Q: The target is a bacterial FeS cluster biogenesis domain-containing protein: MNLFEITDEAKNQIEKLLKKNPGKYAVSLAVNGGGCAGFKYEWGFADTKESIAGGDHIEDWQTGRFVVDEVSMMYIAGTKIDFVEETFGSQFEISNPNSKASCGCGESFGV

The starting nanobody is: QVQLVESGGGLVQAGGSLRLSCAASGSVSSIDPMGWYRQAPGKQRELVAAIRGEDNIAYADSVKGRFTISRDNAKNTVYLQMNSLKPGDTAVYYCNLNQPTRYGIESYWGQGTQVTVSS

The predicted pose of the binder on its target:
């Protein structure tokens, strides 16, 4: 992908989520108001292919699908999406080298 | 309400340059994040360049090194300097501003400005 990076670890987790939820078409990432930086990342699913709007960004690597809505791309561009496994939990991690807004941007996705 | 007005589009020969401007007016709380999208005929609209915070700038690979996004906070204006233009850059260019609220993100789009690059 030419606007943001998604690591193999994150792709693997997306594949696992879709396997566990066979009625879902893709894992989704959107940005909403809230958090200490004025926005926060929200993970979810796109239920069907038809629910994805024409301007939304789709990553499809055969074994997984990941979608970002068109306007949320403004917040995702330039970031790295990773999945980190720790002793006390696992989470998606979105890093932005020029942003220090940790409260809303660094919060983990609950699955 | 926020209004966005793009300007600076036009017809240019390949290798030429254009500078797009997007001026925000109305109830503007900030011009952050702002960016440029483009839509070529028969294609989906795509993000081309974004500026977020003070130094977070991202470009699509297809324009990196040729396009430069910049922002003038005093004028509530974002610019896209487009150099070394190619016919494949032909599209309507839209600017977009997102303003977070407690209920979500309010997204504003300009009317678009046509860029046509002839060979």
């Amino acid at each position: 992908m030419n606007l943001f990076e998604i690591t193999d670890e994150a792709k693997n987790q997306i594949e696992k989520l879709l396997k566990k939820n066979p009625g879902k078409y893709a894992v989704s990432l959107a940005v909403n108001g809230g958090g200490c930086a004025g926005f926060k990342y929200e993970w979810g699913f796109a239920d069907t292919k038809e629910s994805i709007a024409g301007g939304d960004h789709i990553e499809d690597w055969q074994t997984g699908r990941f979608v970002v809505d068109e306007v949320s791309m403004m917040y995702i561009a330039g970031t790295k999406i990773d999945f980190v496994e720790e002793t006390f939990g696992s989470q998606f991690e979105i890093s932005n080298p020029n942003s220090k807004a940790s409260c809303g941007c660094g919060e983990s996705f609950g699955v | 309400q926020v209004q966005l007005v793009e300007s600076g589009g036009g017809l240019v020969q390949a290798g030429g340059s254009l500078r797009l401007s997007c001026a925000a007016s109305g109830s503007v709380s900030s011009i952050d994040p702002m960016g440029w999208y483009r839509q070529a005929p028969g294609k989906q609209r795509e993000l081309v360049a974004a500026i977020r915070g003070e130094d977070n700038i991202a470009y699509a690979d297809s324009v990196k090194g040729r396009f430069t996004i910049s922002r003038d906070n005093a004028k509530n204006t974002v610019y896209l300097q487009m150099n070394s233009l190619k016919p494949g850059d032909t599209a309507v260019y839209y600017c977009n501003l997102n303003q977070p609220t407690r209920y979500g993100i309010e997204s504003y789009w300009g009317q678009g400005t046509q860029v046509t690059v002839s060979s």

A: All structures and binding effects here come from scored predictions of the complex, not from measurements.

Q: Numbering each chain sequentially, what does the nanobody change P100E/G104D do?

A: It is predicted to strengthen binding and becomes the reference, the design that further changes build on. In CDR3, P100 rests against target G38. Glutamate keeps that contact and also packs against and hydrogen-bonds to target Y75, a bond proline's side chain cannot make. Position 104 only grazes target G33 either way, so E100 is the likelier contributor, though the changes are not separated.

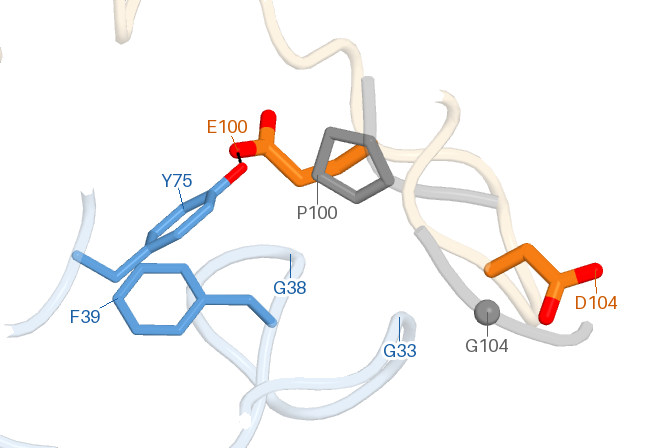
P100E/G104D near target G33, G38, F39 and Y75, with old side chains gray, new ones orange and target residues blue. Here and below, any dashes link polar atoms that lie close in one sampled model; only those that persist from model to model count as bonds in the text.

Q: What about G35F/Y59S?

A: It scores far below the reference. Beforehand, G35 in CDR1 lightly touches target M74, and Y59 in CDR2 brushes target N2 and L3. The new design has no reliable pose, so crowding by a ring in glycine's place is only a guess.

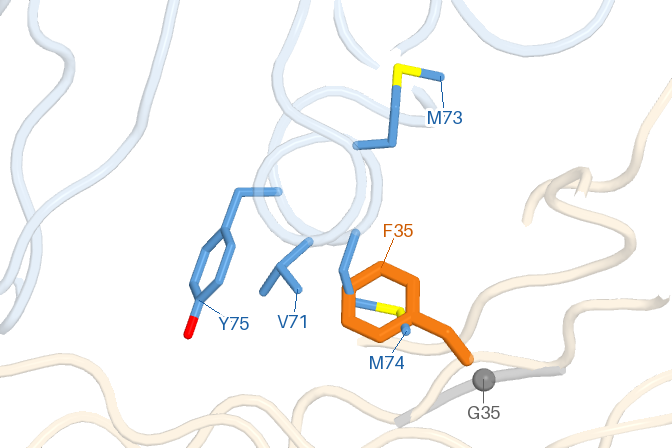
G35F overlaid on the reference pose, with target V71, M73, M74 and Y75.

Q: And G35Y/Y103F?

A: Computed binding drops sharply, again without a trustworthy pose. Binder Y103, which skims target G33, loses its hydroxyl. Both aromatic replacements of G35 fare badly, suggesting limited room near target M74, but neither is tested alone.

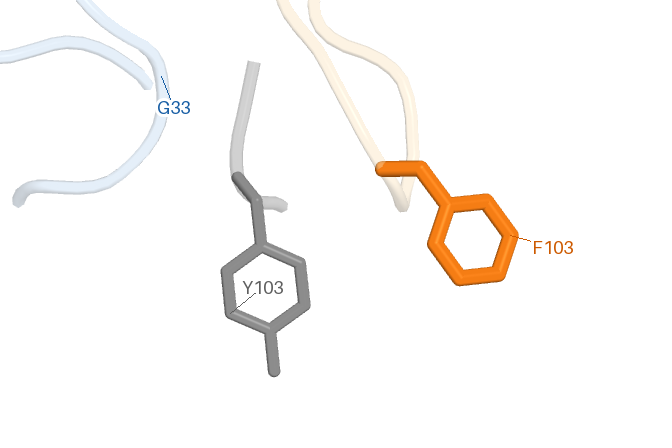
Y103F overlaid on the reference pose, beside target G33.

Q: How does R102S/S107D fare?

A: It is inferior by the score. In CDR3, R102 forms a backbone-to-backbone hydrogen bond with target G34, whereas serine only brushes target G33 and G34. Position 107 still contacts target V71, and binder I105 gains target G33. The lost bond or a charge beside nonpolar valine could be responsible.

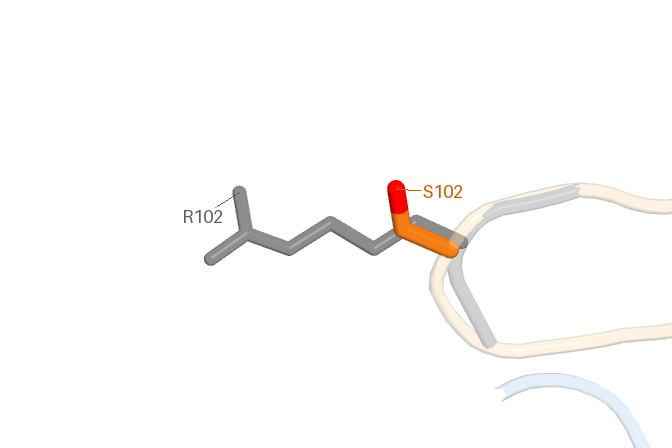
Close-up of R102S in the binder.

Q: What happens with N98D/Y103F?

A: Predicted binding weakens greatly. Binder N98 in CDR3 lies against target Y75, where a negative charge may be unwelcome. However, the new complex cannot be placed confidently, and Y103F also appears in an earlier poor design, so the cause stays open.

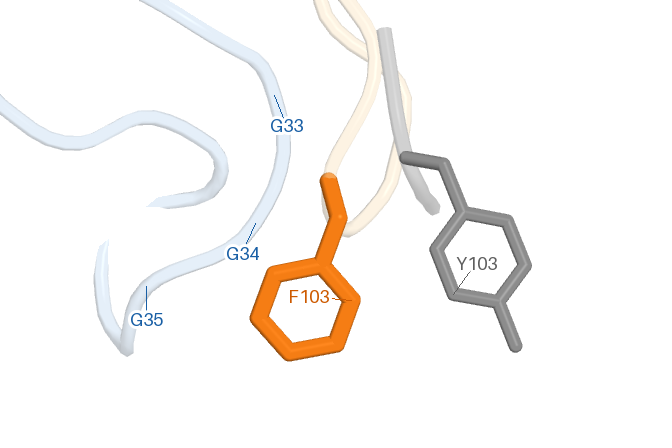
Y103F overlaid on the reference pose, near target G33, G34 and G35.

Q: And Y59P/E100Y?

A: It scores far below the reference. Binder P59 packs against target L3 and A77, and Y100 adds target F39, but the hydrogen bond to target Y75 disappears, as does binder A58's contact with target A77. Extra packing may not repay those losses, or proline may strain the backbone.

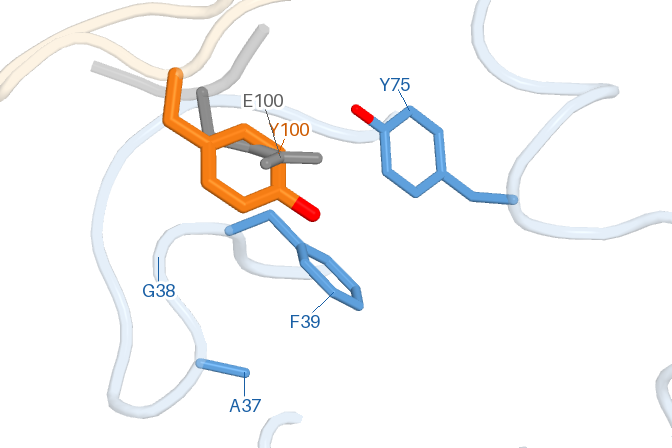
E100Y with target A37, G38, F39 and Y75.

Q: What does R52T/S107G do?

A: Computed binding goes down. R52 in CDR2 hydrogen-bonds to the backbone of target M74 and Y75 and leans on the latter; the shorter threonine merely packs against M74. Glycine at 107 gives up target V71. Either loss could matter.

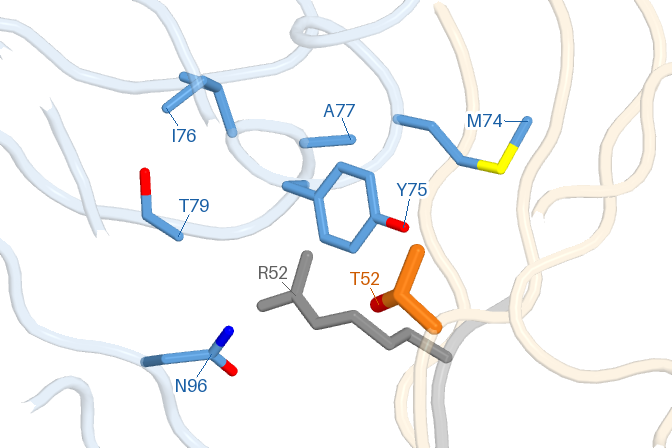
R52T among target M74, Y75, A77 and N96.

Q: How about P33L/Y103W?

A: It is far inferior by the score. Leucine in CDR1 keeps proline's contacts with target M74 and Y75, and position 103 still grazes target G33. Binder R52 stops packing against target Y75, but the contacts hardly explain so large a drop.

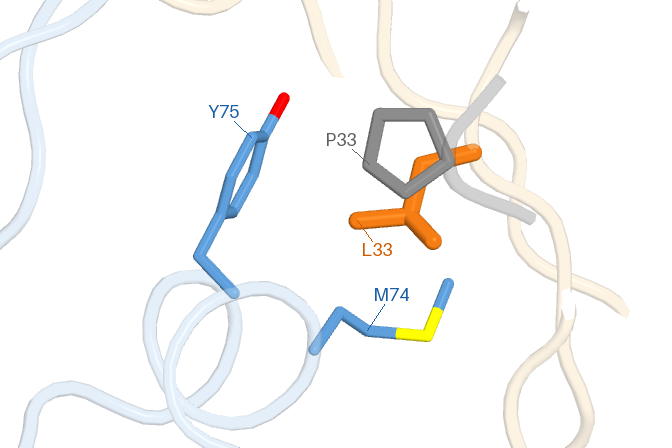
P33L beside target M74 and Y75.

Q: And N56D/Y59L?

A: It scores above the reference and replaces it. In CDR2, N56 only brushes target A77, G78 and N96, while aspartate, a good acceptor, hydrogen-bonds to target N96. L59 remains marginal, near target L3. Binder I57's backbone gains a bond to target N98, and binder R52 trades packing against target Y75 for a bond to target A77's backbone. This polar network plausibly explains the pair's gain.

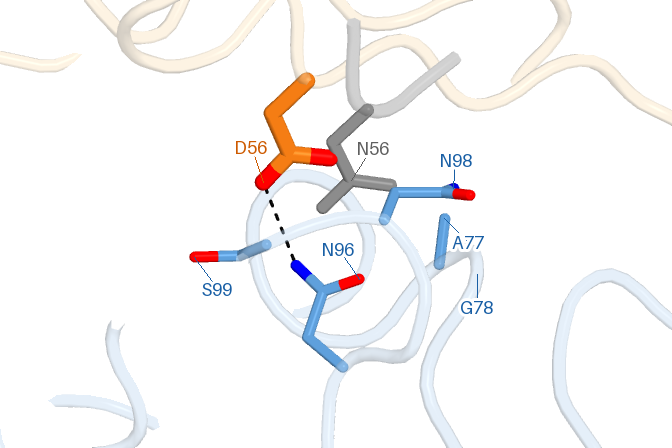
N56D with target A77, G78, N96, N98 and S99.

Q: What follows from D32N/T101R?

A: Computed binding goes up, making this the reference. T101 skims target G33, G34 and G38, whereas R101 forms a main-chain hydrogen bond with G34's backbone. Arginine may therefore help through loop shape. Binder position 32 has no stable contact either way, though an indirect effect is possible, and binder P33 loses target M74.

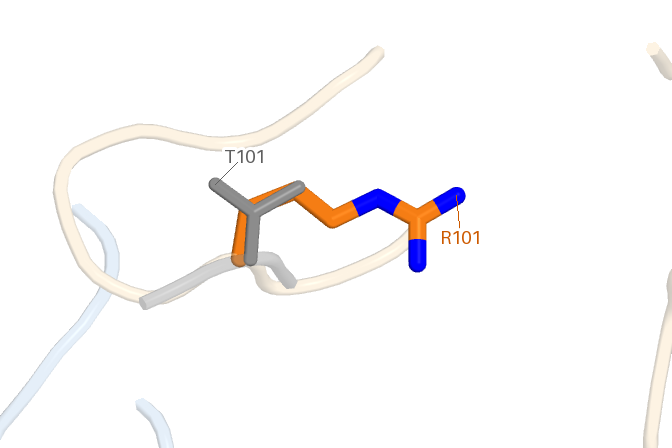
Close-up of T101R in the binder.

Q: What about E54P/N98G?

A: It is predicted to weaken binding greatly, and no dependable pose emerges. Binder E54 has no lasting contact to lose, while binder N98 sits against target Y75. Removing that side chain, or altering either loop's flexibility, might be the cause.

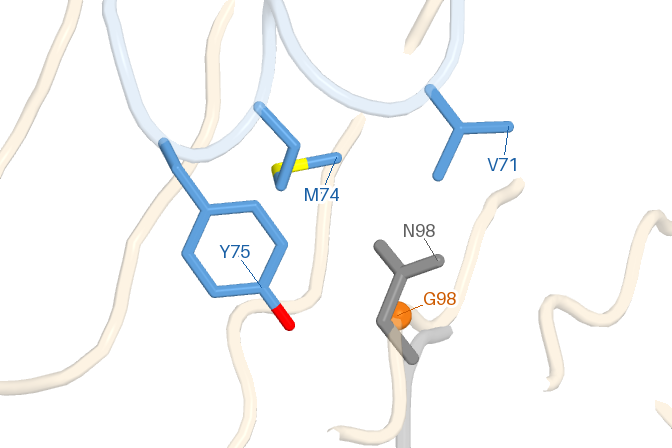
N98G overlaid on the reference pose, with target V71, M74 and Y75.

Q: And I31D/N98G?

A: It scores far below the reference. Binder position 31 makes no steady contact before or after, and G98 loses asparagine's packing against target Y75. That again suggests the side chain matters, although I31D could disturb CDR1.

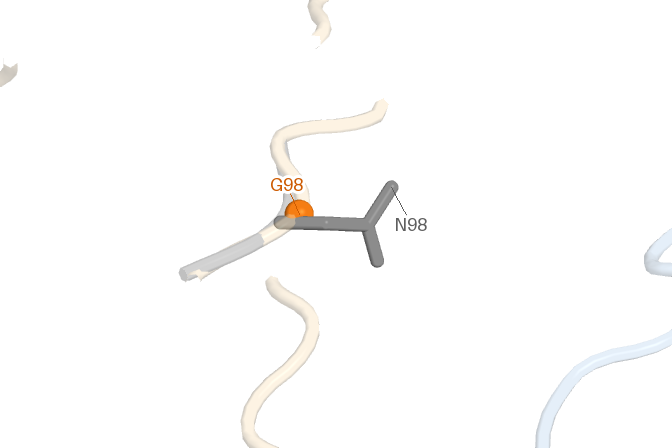
N98G, with the earlier binder overlaid on the new pose.

Q: How does D56G/N98G compare?

A: It is inferior by the score. G56 loses the bond to target N96, and G98 only grazes target M74 and Y75. Binder R52 also loses its bonds to the target backbone. Binder P33 and A50 gain packing against target M74, perhaps softening the fall.

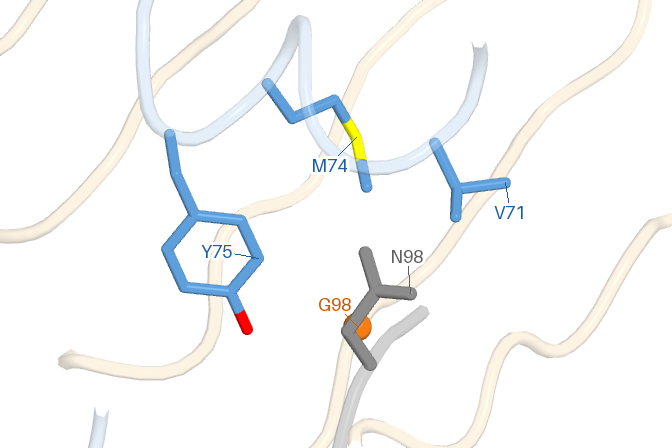
N98G near target V71, M74 and Y75.

Q: What does I31D/I57P do?

A: Computed binding goes down. Position 31 still lacks a stable contact, while P57 loses isoleucine's backbone hydrogen bond to target N98. Proline has no amide hydrogen and restricts backbone shape, either of which could explain that loss.

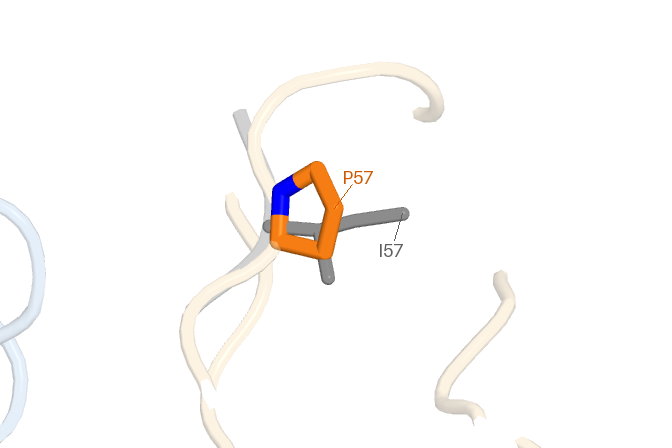
Close-up of I57P in the binder.

Q: And M34W/D104P?

A: It is far inferior by the score. Both positions stay peripheral, 34 by target M74 and 104 by target N32. Yet binder E100 loses its contacts with target G38 and Y75, hydrogen bond included. Proline may reshape CDR3, or the bulky tryptophan may disturb the fold beneath it.

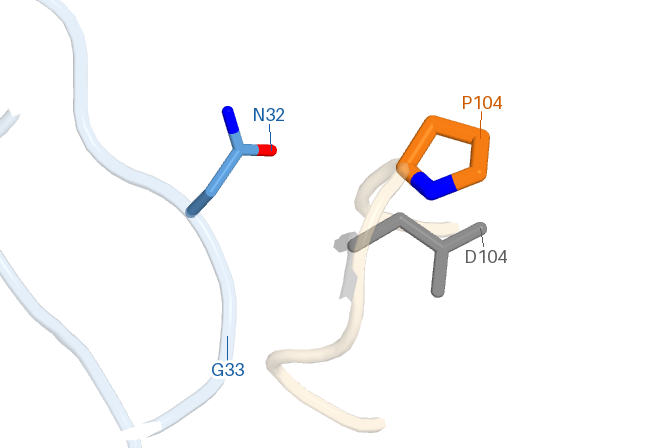
D104P beside target N32 and G33.

Q: How about R52I/D104S?

A: It is predicted to weaken binding. Isoleucine touches target M74 but cannot reproduce arginine's bonds to the backbone of target M74 and A77. Binder Y37 also loses target M74. A new backbone bond from S104 to target N32 apparently does not compensate.

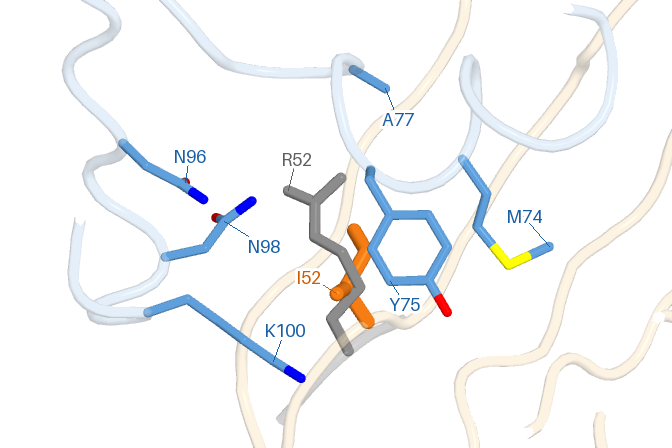
R52I among target M74, Y75, A77, N96 and N98.

Q: What happens with E100I/I105S?

A: Computed binding falls steeply. I100 packs against target F39 and Y75 without the hydrogen bond, and S105 only skims target V31 and N32, where isoleucine packs against both and Y75. The pose shifts, and binder R101 loses its bond to target G34. The pair probably loosens CDR3's hold around target Y75.

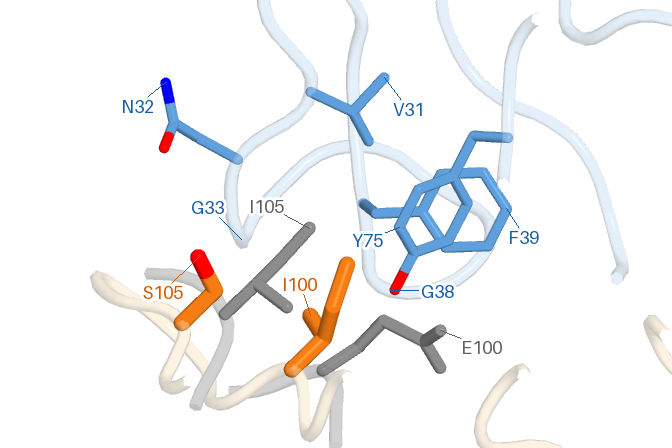
E100I/I105S with target V31, N32, G33, G38, F39 and Y75.

Q: And P33V/D55S?

A: It scores far below the reference. Valine adds target M74 to proline's contact with target Y75, while S55 loses a faint touch on target N98. Binder N96 loses target M74, and binder R101 its bond to target G34. As with leucine, proline's rigidity may be missed, though neither replacement is isolated.

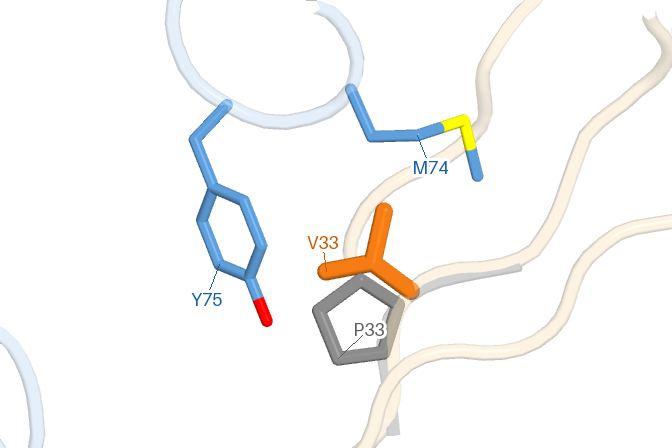
P33V beside target M74 and Y75.

Q: Which design is best overall?

A: The one carrying D32N/N56D/Y59L/P100E/T101R/G104D, which scores far above the start and has a confidently predicted interface: QVQLVESGGGLVQAGGSLRLSCAASGSVSSINPMGWYRQAPGKQRELVAAIRGEDDIALADSVKGRFTISRDNAKNTVYLQMNSLKPGDTAVYYCNLNQERRYDIESYWGQGTQVTVSS

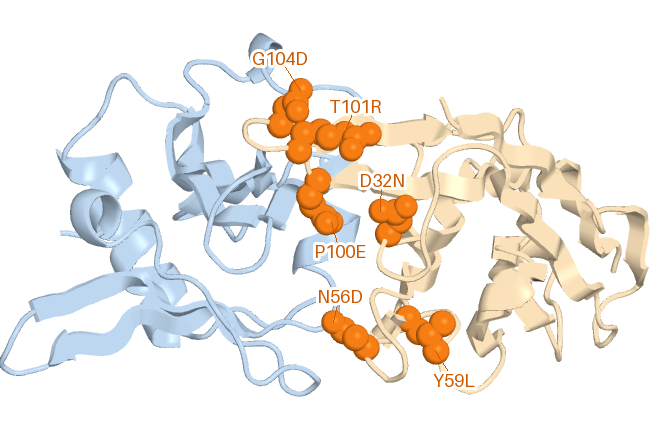
The final complex, with the target pale blue, the binder pale orange and side chains differing from the start as orange spheres.

Q: What does this target want from a binder?

A: The predictions favor covering the target helix from E70 to Y75. In the binder's unchanged framework, R45 forms a salt bridge with target E70, aromatic Y37 and W109 pack against it, and nonpolar L47 meets target L3, M73 and M74. Around target Y75, the favored binder residues are rigid P33, neutral N98, hydrogen-bonding E100 and hydrophobic I105.

They also favor a long donor at binder 52 to reach the target backbone, an acceptor at 56 for target N96, and backbone bonds from 57 to target N98 and from 101 and 102 to target G34. They disfavor aromatics at binder 35, glycine or aspartate at 98, shorter side chains at 52, and proline at 57, 59 or 104. Because the changes come in pairs, each single-position preference remains an inference.